The target was a bacterial Hsp20/alpha crystallin family protein.

Target sequence: MAKNLFKVAPDTVAYADGKTHKLIVEFAIPGAPTETIDVKILGDSIHLKAPAKNIEYVAVLALTWPVKPDKGEATYEHGLLRIEVPFKDPMEDAVKVVVKTGAVETKPKISTTGVAPPAVERSNDKAVAGKAV

Starting minibinder sequence: GPILTFSILAPANPDGPSEEQRRRVERMERKIRRLADRMNADVVVRVKRFPGVWMYEYFLYRRRRQ

Backbone model:
Amino acid sequence: MAKNLFKVAPDTVAYADGKTHKLIVEFAIPGAPTETIDVKILGDSIHLKAPAKNIEYVAVLALTWPVKPDKGEATYEHGLLRIEVPFKDPMEDAVKVVVKTGAVETKPKISTTGVAPPAVERSNDKAVAGKAV
Amino acid sequence: GPILTFSILAPANPDGPSEEQRRRVERMERKIRRLADRMNADVVVRVKRFPGVWMYEYFLYRRRRQ
Repeated sequence: MAKNLFKVAPDTVAYADGKTHKLIVEFAIPGAPTETIDVKILGDSIHLKAPAKNIEYVAVLALTWPVKPDKGEATYEHGLLRIEVPFKDPMEDAVKVVVKTGAVETKPKISTTGVAPPAVERSNDKAVAGKAV
Repeated sequence: GPILTFSILAPANPDGPSEEQRRRVERMERKIRRLADRMNADVVVRVKRFPGVWMYEYFLYRRRRQ
């Protein structure tokens, strides 16, 4: 007979520190041994599993603002798990595209104004093989 | 206790959430409620507001019977 562990949502506090540009999350998980605490941070979520004696603390936090998982830090003291993770700026991974002029002028094309969608691949259009199912 | 718990964290702007933020929360909420229906579970929602963050907590409870 499998052991009967009740899942418990830990009391959770979360806030944004605008000065450090970080998300702070604190889980109250008294009684969970440090070695049982499993925290995973993704760009859009934080996941906690922390088995204790008769219960398992479980939390899934969906983040509507991206974070930097590889910069996350977690500390645990006196039954309080504190996670700090910097927010990710949306433009941080942006790539500037170089605009070129005078590329190839061999032929302007009006091409593929065929039907509906786009050039190349629609429907029953013979010239665009293929929109087969 | 609940069989599943989900939380959605959203920035708390002084002028309220942006339309994009609102749509993200709504999309996630719909997924959670569809899952709850599939599991025949009751949903209890608790909203907390902290500095810079809104937290929407969804607790799913298995119905014991009828």

All structures and outcomes were computed, not measured, with each effect derived by comparing predicted interfaces.

The first step introduced Pro2Trp into the binder's N-terminal loop, and the variant's affinity was estimated to be close to that of the starting design. Pro2 had made no steady contact, whereas the tryptophan lay against target Val8 and Ala9. The added contact brought no evident benefit, and the starting design remained the incumbent.

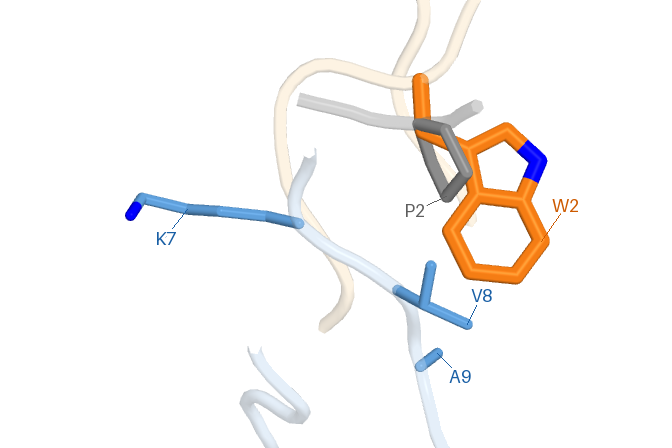
Pro2Trp is shown near target Lys7, Val8 and Ala9, with the old side chain gray, the new one orange and target residues blue. Dashes in these pictures mark polar contacts in a single prediction; only those that persist from model to model count as bonds in the text.

Leu9Trp, in the binder's first strand, was predicted to destabilize the complex. Leu9 had nestled against target Ala14, Leu61 and Leu63 while its backbone hydrogen-bonded to Ala62 and Thr64. The variant could not be placed reliably, which suggested that an indole was too bulky for a site so closely tied to strand pairing. Leucine was retained.

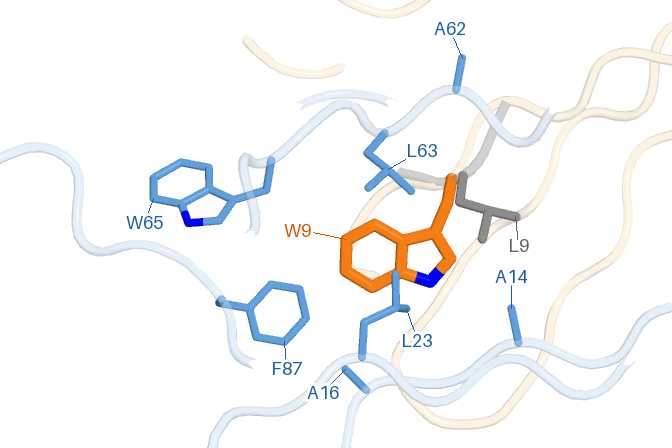
Leu9Trp is shown with target Ala14, Leu23, Ala62, Leu63 and Trp65.

With Met28Leu, in the binder's helix, predicted binding improved greatly. Met28 had rested on target Ala62, while the leucine only grazed Ala62 and Thr64, so the contacts did not explain the gain. A less flexible side chain may have helped to settle the helix beside the binding strand. This variant became the incumbent.

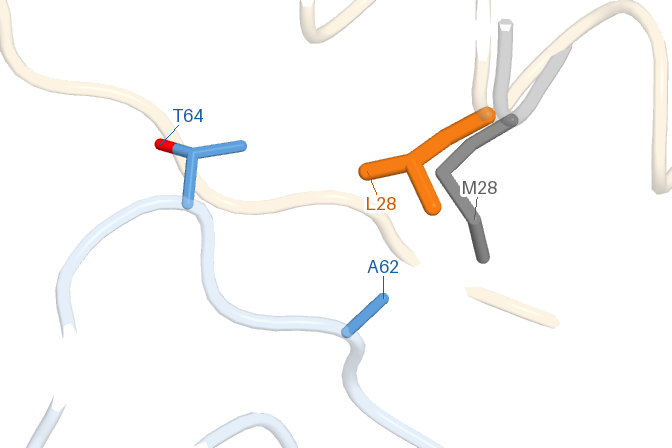
Met28Leu is shown beside target Ala62 and Thr64.

The next step, Glu19Pro in the helix, gave an estimated affinity close to the incumbent's. Neither residue made steady contact with the target, consistent with a position outside the interface. The incumbent stood.

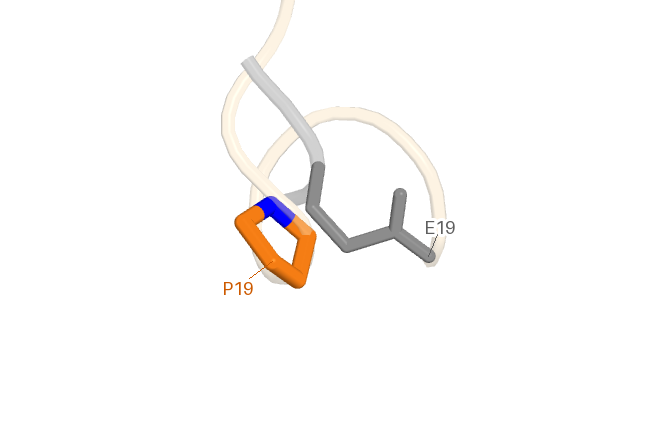
Glu19Pro is shown with no target residue close enough to be drawn.

Thr5Tyr/Phe6Leu/Arg24Tyr was predicted to destabilize the complex severely. In the binder's first strand, Thr5 had touched target Ala9 and Phe6 target Val60, while Arg24 reached from the helix to hydrogen-bond with the backbone of target Thr64. No dependable binding geometry emerged for the variant, and it was set aside without the loss being traceable to any one mutation.

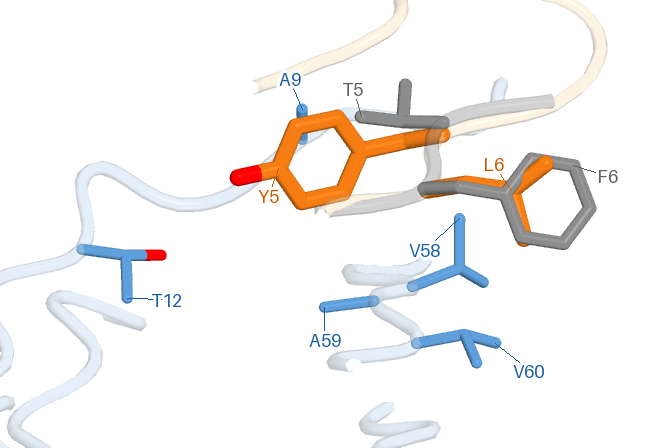
Thr5Tyr and Phe6Leu are shown with target Ala9, Thr12, Val58, Ala59 and Val60.

With Val53Ile, in the binder's third strand, modelled binding worsened greatly. Valine had contacted target Ala14, Tyr15, Ala16 and Trp65, and isoleucine kept all of these while also reaching Leu23. The contacts alone did not account for the loss, though the extra methylene may have fitted awkwardly in this particular design. The incumbent was unchanged.

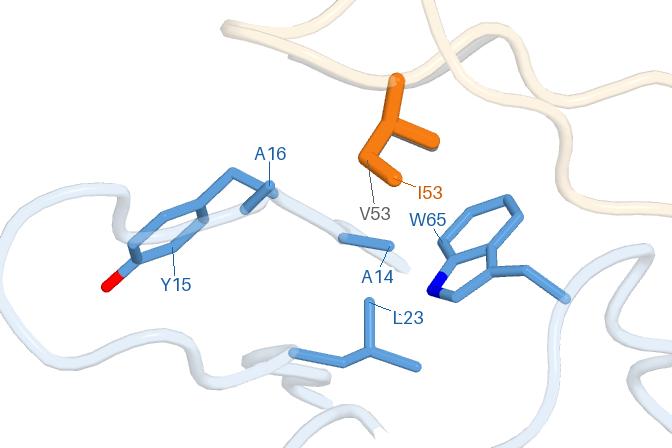
Val53Ile is shown among target Ala14, Tyr15, Ala16, Leu23 and Trp65.

The affinity of the Gly1Ile/Thr5Leu/Arg24Gln variant was estimated to be far lower than the incumbent's. Binder position 1 still had no steady partner, and Leu5 met target Ala9 as threonine had. Gln24 stayed against target Thr64 but lacked arginine's hydrogen bond to its backbone, and binder Leu9 lost a contact with target Trp65 that it made in the incumbent. The missing bond was a plausible cause, although this step did not isolate it. None of the mutations was kept.

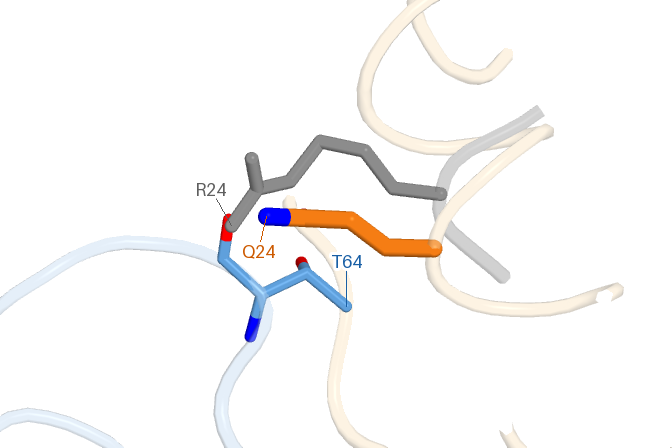
Arg24Gln is shown beside target Thr64.

Phe50Leu, in the binder's second strand, was predicted to destabilize the complex strongly. The phenyl ring had covered target Val13 and Ala14, and without it the binder could not be positioned with confidence. A broad aromatic face probably covered this stretch of target strand better than a smaller, branched side chain. Phe50 stayed.

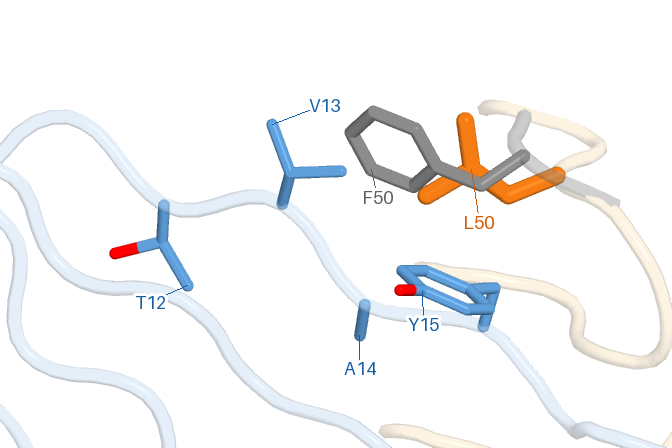
Phe50Leu is shown with target Thr12, Val13, Ala14 and Tyr15.

After Arg24Ser in the helix, computed binding worsened. Serine still touched target Thr64 but made no hydrogen bond to its backbone. The binder also shifted, and its Leu9 and Val53 both lost contact with target Trp65. Together with the glutamine variant, this suggested that arginine's long reach and hydrogen-bond donors helped to tether the helix, and it was retained.

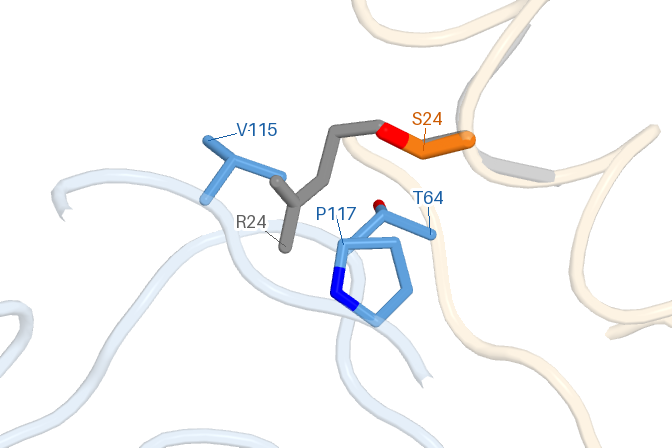
Arg24Ser is shown with target Thr64, Val115 and Pro117, with the old binder laid onto the new pose.

Ser7Trp, in the first strand, gave an estimated affinity far below the incumbent's. Ser7 had paired through its backbone with target Val60 and Ala62 and had sat against Leu61. The variant yielded no trustworthy arrangement and was dropped. Paired strands must approach closely, and a large ring here probably obstructed that approach.

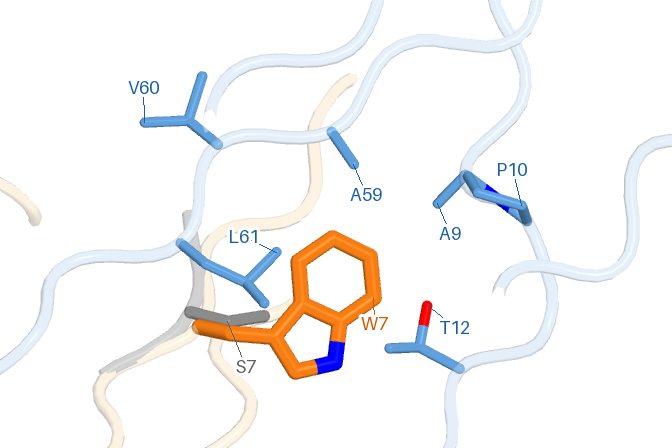
Ser7Trp is shown with target Ala9, Pro10, Thr12, Val60 and Leu61.

Leu9Tyr/Pro51Glu/Met55Arg was predicted to destabilize the complex greatly. In the incumbent, Leu9 had lain among target Ala14, Leu61, Leu63 and Trp65. The binder's loop residue Pro51 had leaned on target Tyr15 and shared a backbone hydrogen bond with Ala16, and its third-strand Met55 had covered target Thr12 and Ala14. The variant had no reliable placement and was not kept. Polar and charged groups may have suited this largely nonpolar surface poorly, but their separate effects were unresolved.

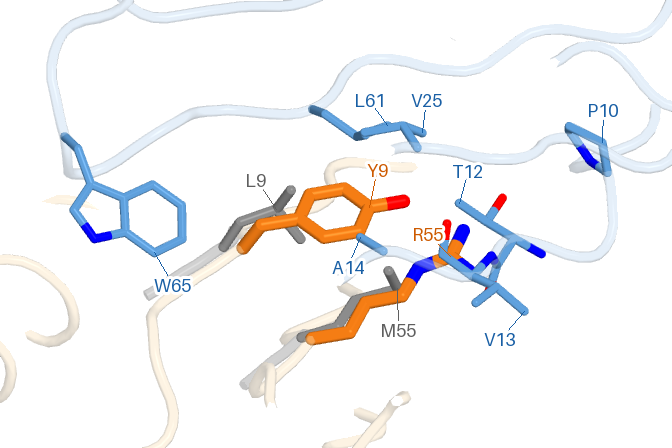
Leu9Tyr and Met55Arg are shown with target Thr12, Ala14, Leu61 and Trp65, with the variant laid onto the earlier design's pose.

With Ala10Gln, in the first strand, predicted binding worsened sharply. Alanine had only brushed target Thr64 and Trp65. Glutamine pressed against Thr64, while binder Leu9 and Val53 lost their contacts with target Trp65. The longer side chain seemed to gain its own contact at its neighbors' expense, and alanine remained.

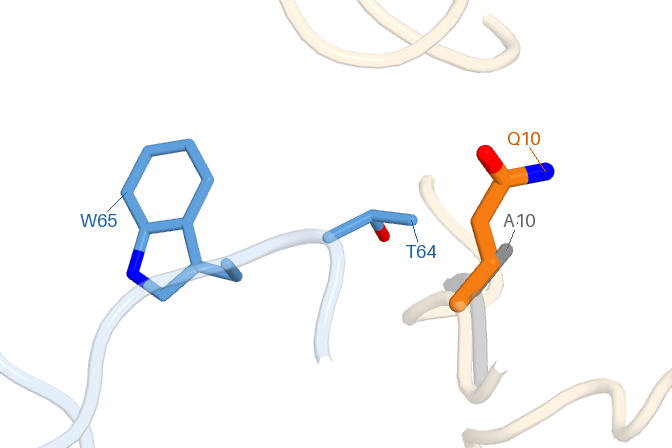
Ala10Gln is shown beside target Thr64 and Trp65.

The affinity of the Pro11Leu variant, altered further along the same strand, was estimated to be higher than the incumbent's. Proline had contacted target Trp65, whereas leucine reached both Trp65 and Phe87. Binder Gln21 also came to rest on target Thr64, hydrogen-bonding to its backbone and side chain. Leucine probably suited the aromatic patch, and unlike proline it offered a backbone NH for hydrogen bonding. This variant became the incumbent.

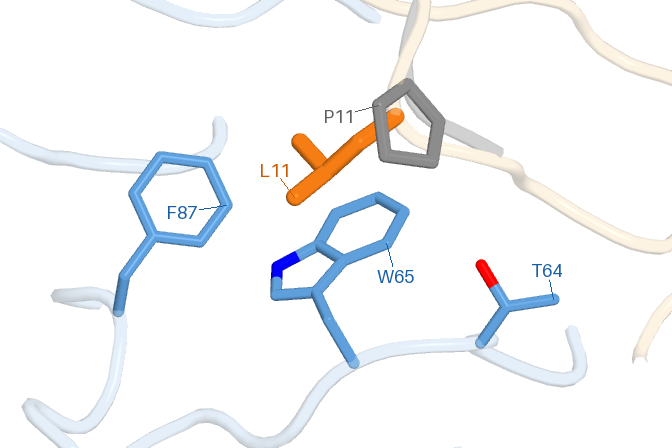
Pro11Leu is shown with target Thr64, Trp65 and Phe87.

Phe6Ile/Glu19Pro/Val53Ile was predicted to stabilize the complex. Ile6 touched target Val60 more lightly than phenylalanine had, Pro19 made no steady contact, and Ile53 added target Leu23 to Ala14, Tyr15 and Ala16. Elsewhere, binder Leu9 gained target Leu23 and binder Leu28 settled onto target Ala62, while binder Ser7 lost its packing against target Leu61.

Alone, Val53Ile had been strongly unfavorable and Glu19Pro neutral, but both were now accompanied by Ile6 and Leu11. The effect of Ile53 may therefore have depended on its surroundings, and no single mutation could be credited. All three were carried forward.

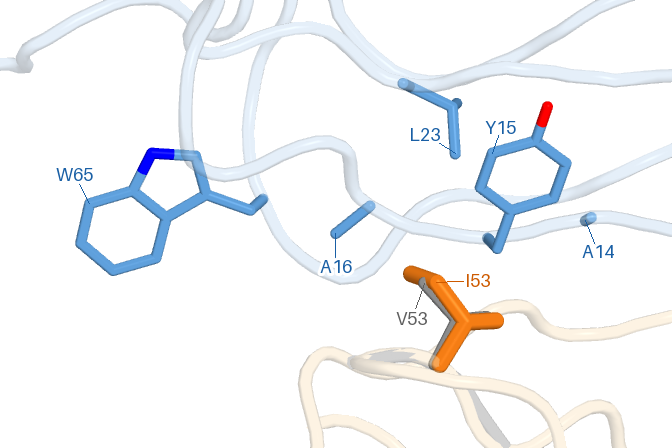
Val53Ile is shown with target Ala14, Tyr15, Ala16, Leu23 and Trp65.

With Arg27His/Leu35Met/Phe50Leu, modelled binding worsened. The binder's helix positions 27 and 35 had no steady target contact before or after. Leu50 kept target Val13 and Ala14 but lost Tyr15, which phenylalanine reached in this incumbent, and binder Met55 gained target Val13. The result agreed with the earlier cost of removing the ring, although the helix mutations could have contributed. The incumbent stood.

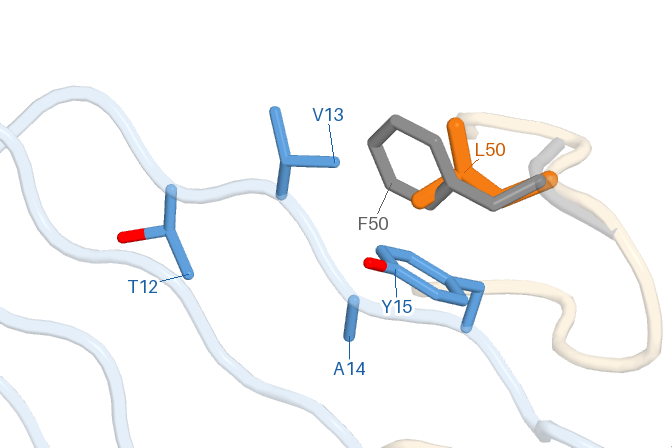
Phe50Leu is shown alongside target Thr12, Val13, Ala14 and Tyr15.

Glu20Leu/Gln21Glu/Trp54Arg gave an estimated affinity close to the incumbent's. Binder positions 20, in the helix, and 54, in the third strand, made no steady target contact in either form. Glu21 kept a hydrogen bond to the side chain of target Thr64 but lost the one to its backbone, perhaps because a carboxylate lacks glutamine's donor group. The binder shifted, and its Arg24 gained contact with target Trp65. These changes may have offset one another, and the variant was not adopted.

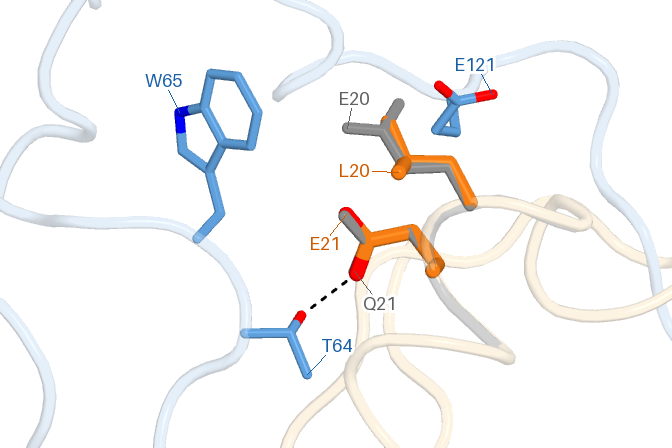
Gln21Glu and Glu20Leu are shown with target Thr64, Trp65 and Glu121, with the old binder laid onto the new pose.

The best design of the series thus carried Phe6Ile/Pro11Leu/Glu19Pro/Met28Leu/Val53Ile. Its interface was modelled with confidence, and its predicted binding was far better than that of the start.

Final sequence: GPILTISILALANPDGPSPEQRRRVERLERKIRRLADRMNADVVVRVKRFPGIWMYEYFLYRRRRQ

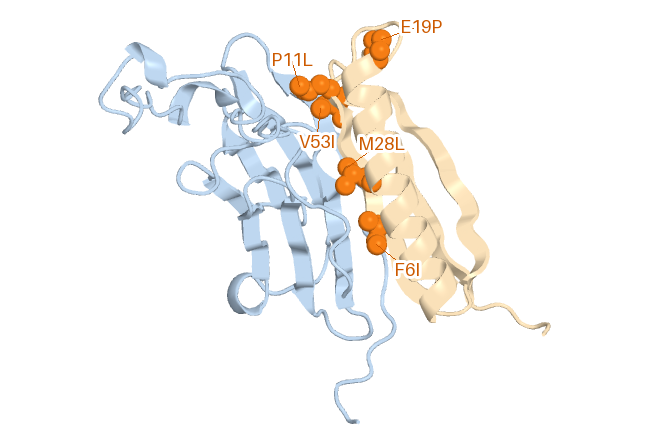
The whole final complex is shown with the target pale blue, the binder pale orange and the side chains that differ from the start as orange spheres.

The predictions favored a binder whose first strand paired with the target backbone at Val60, Ala62 and Thr64. Along that strand they preferred small residues at positions 7 and 10, leucine at 9 against target Ala14, Leu23, Leu61 and Leu63, and leucine at 11 against target Trp65 and Phe87. From the helix they favored leucine at 28 and a long hydrogen-bond donor, arginine, at 24, which joined binder Gln21 in engaging target Thr64.

The target strand from Thr12 to Ala16 was best covered by an aromatic ring at binder position 50, with nonpolar support from Pro51, Met55 and a branched residue at 53 whose preferred size seemed to depend on context. Beside this patch, binder Lys48 formed a salt bridge with target Asp11, though no step tested it. The predictions argued against large aromatic residues at binder positions 7 and 9, glutamine at 10, shorter side chains at 24, loss of the ring at 50, and the joint introduction of polar or charged groups at 9, 51 and 55.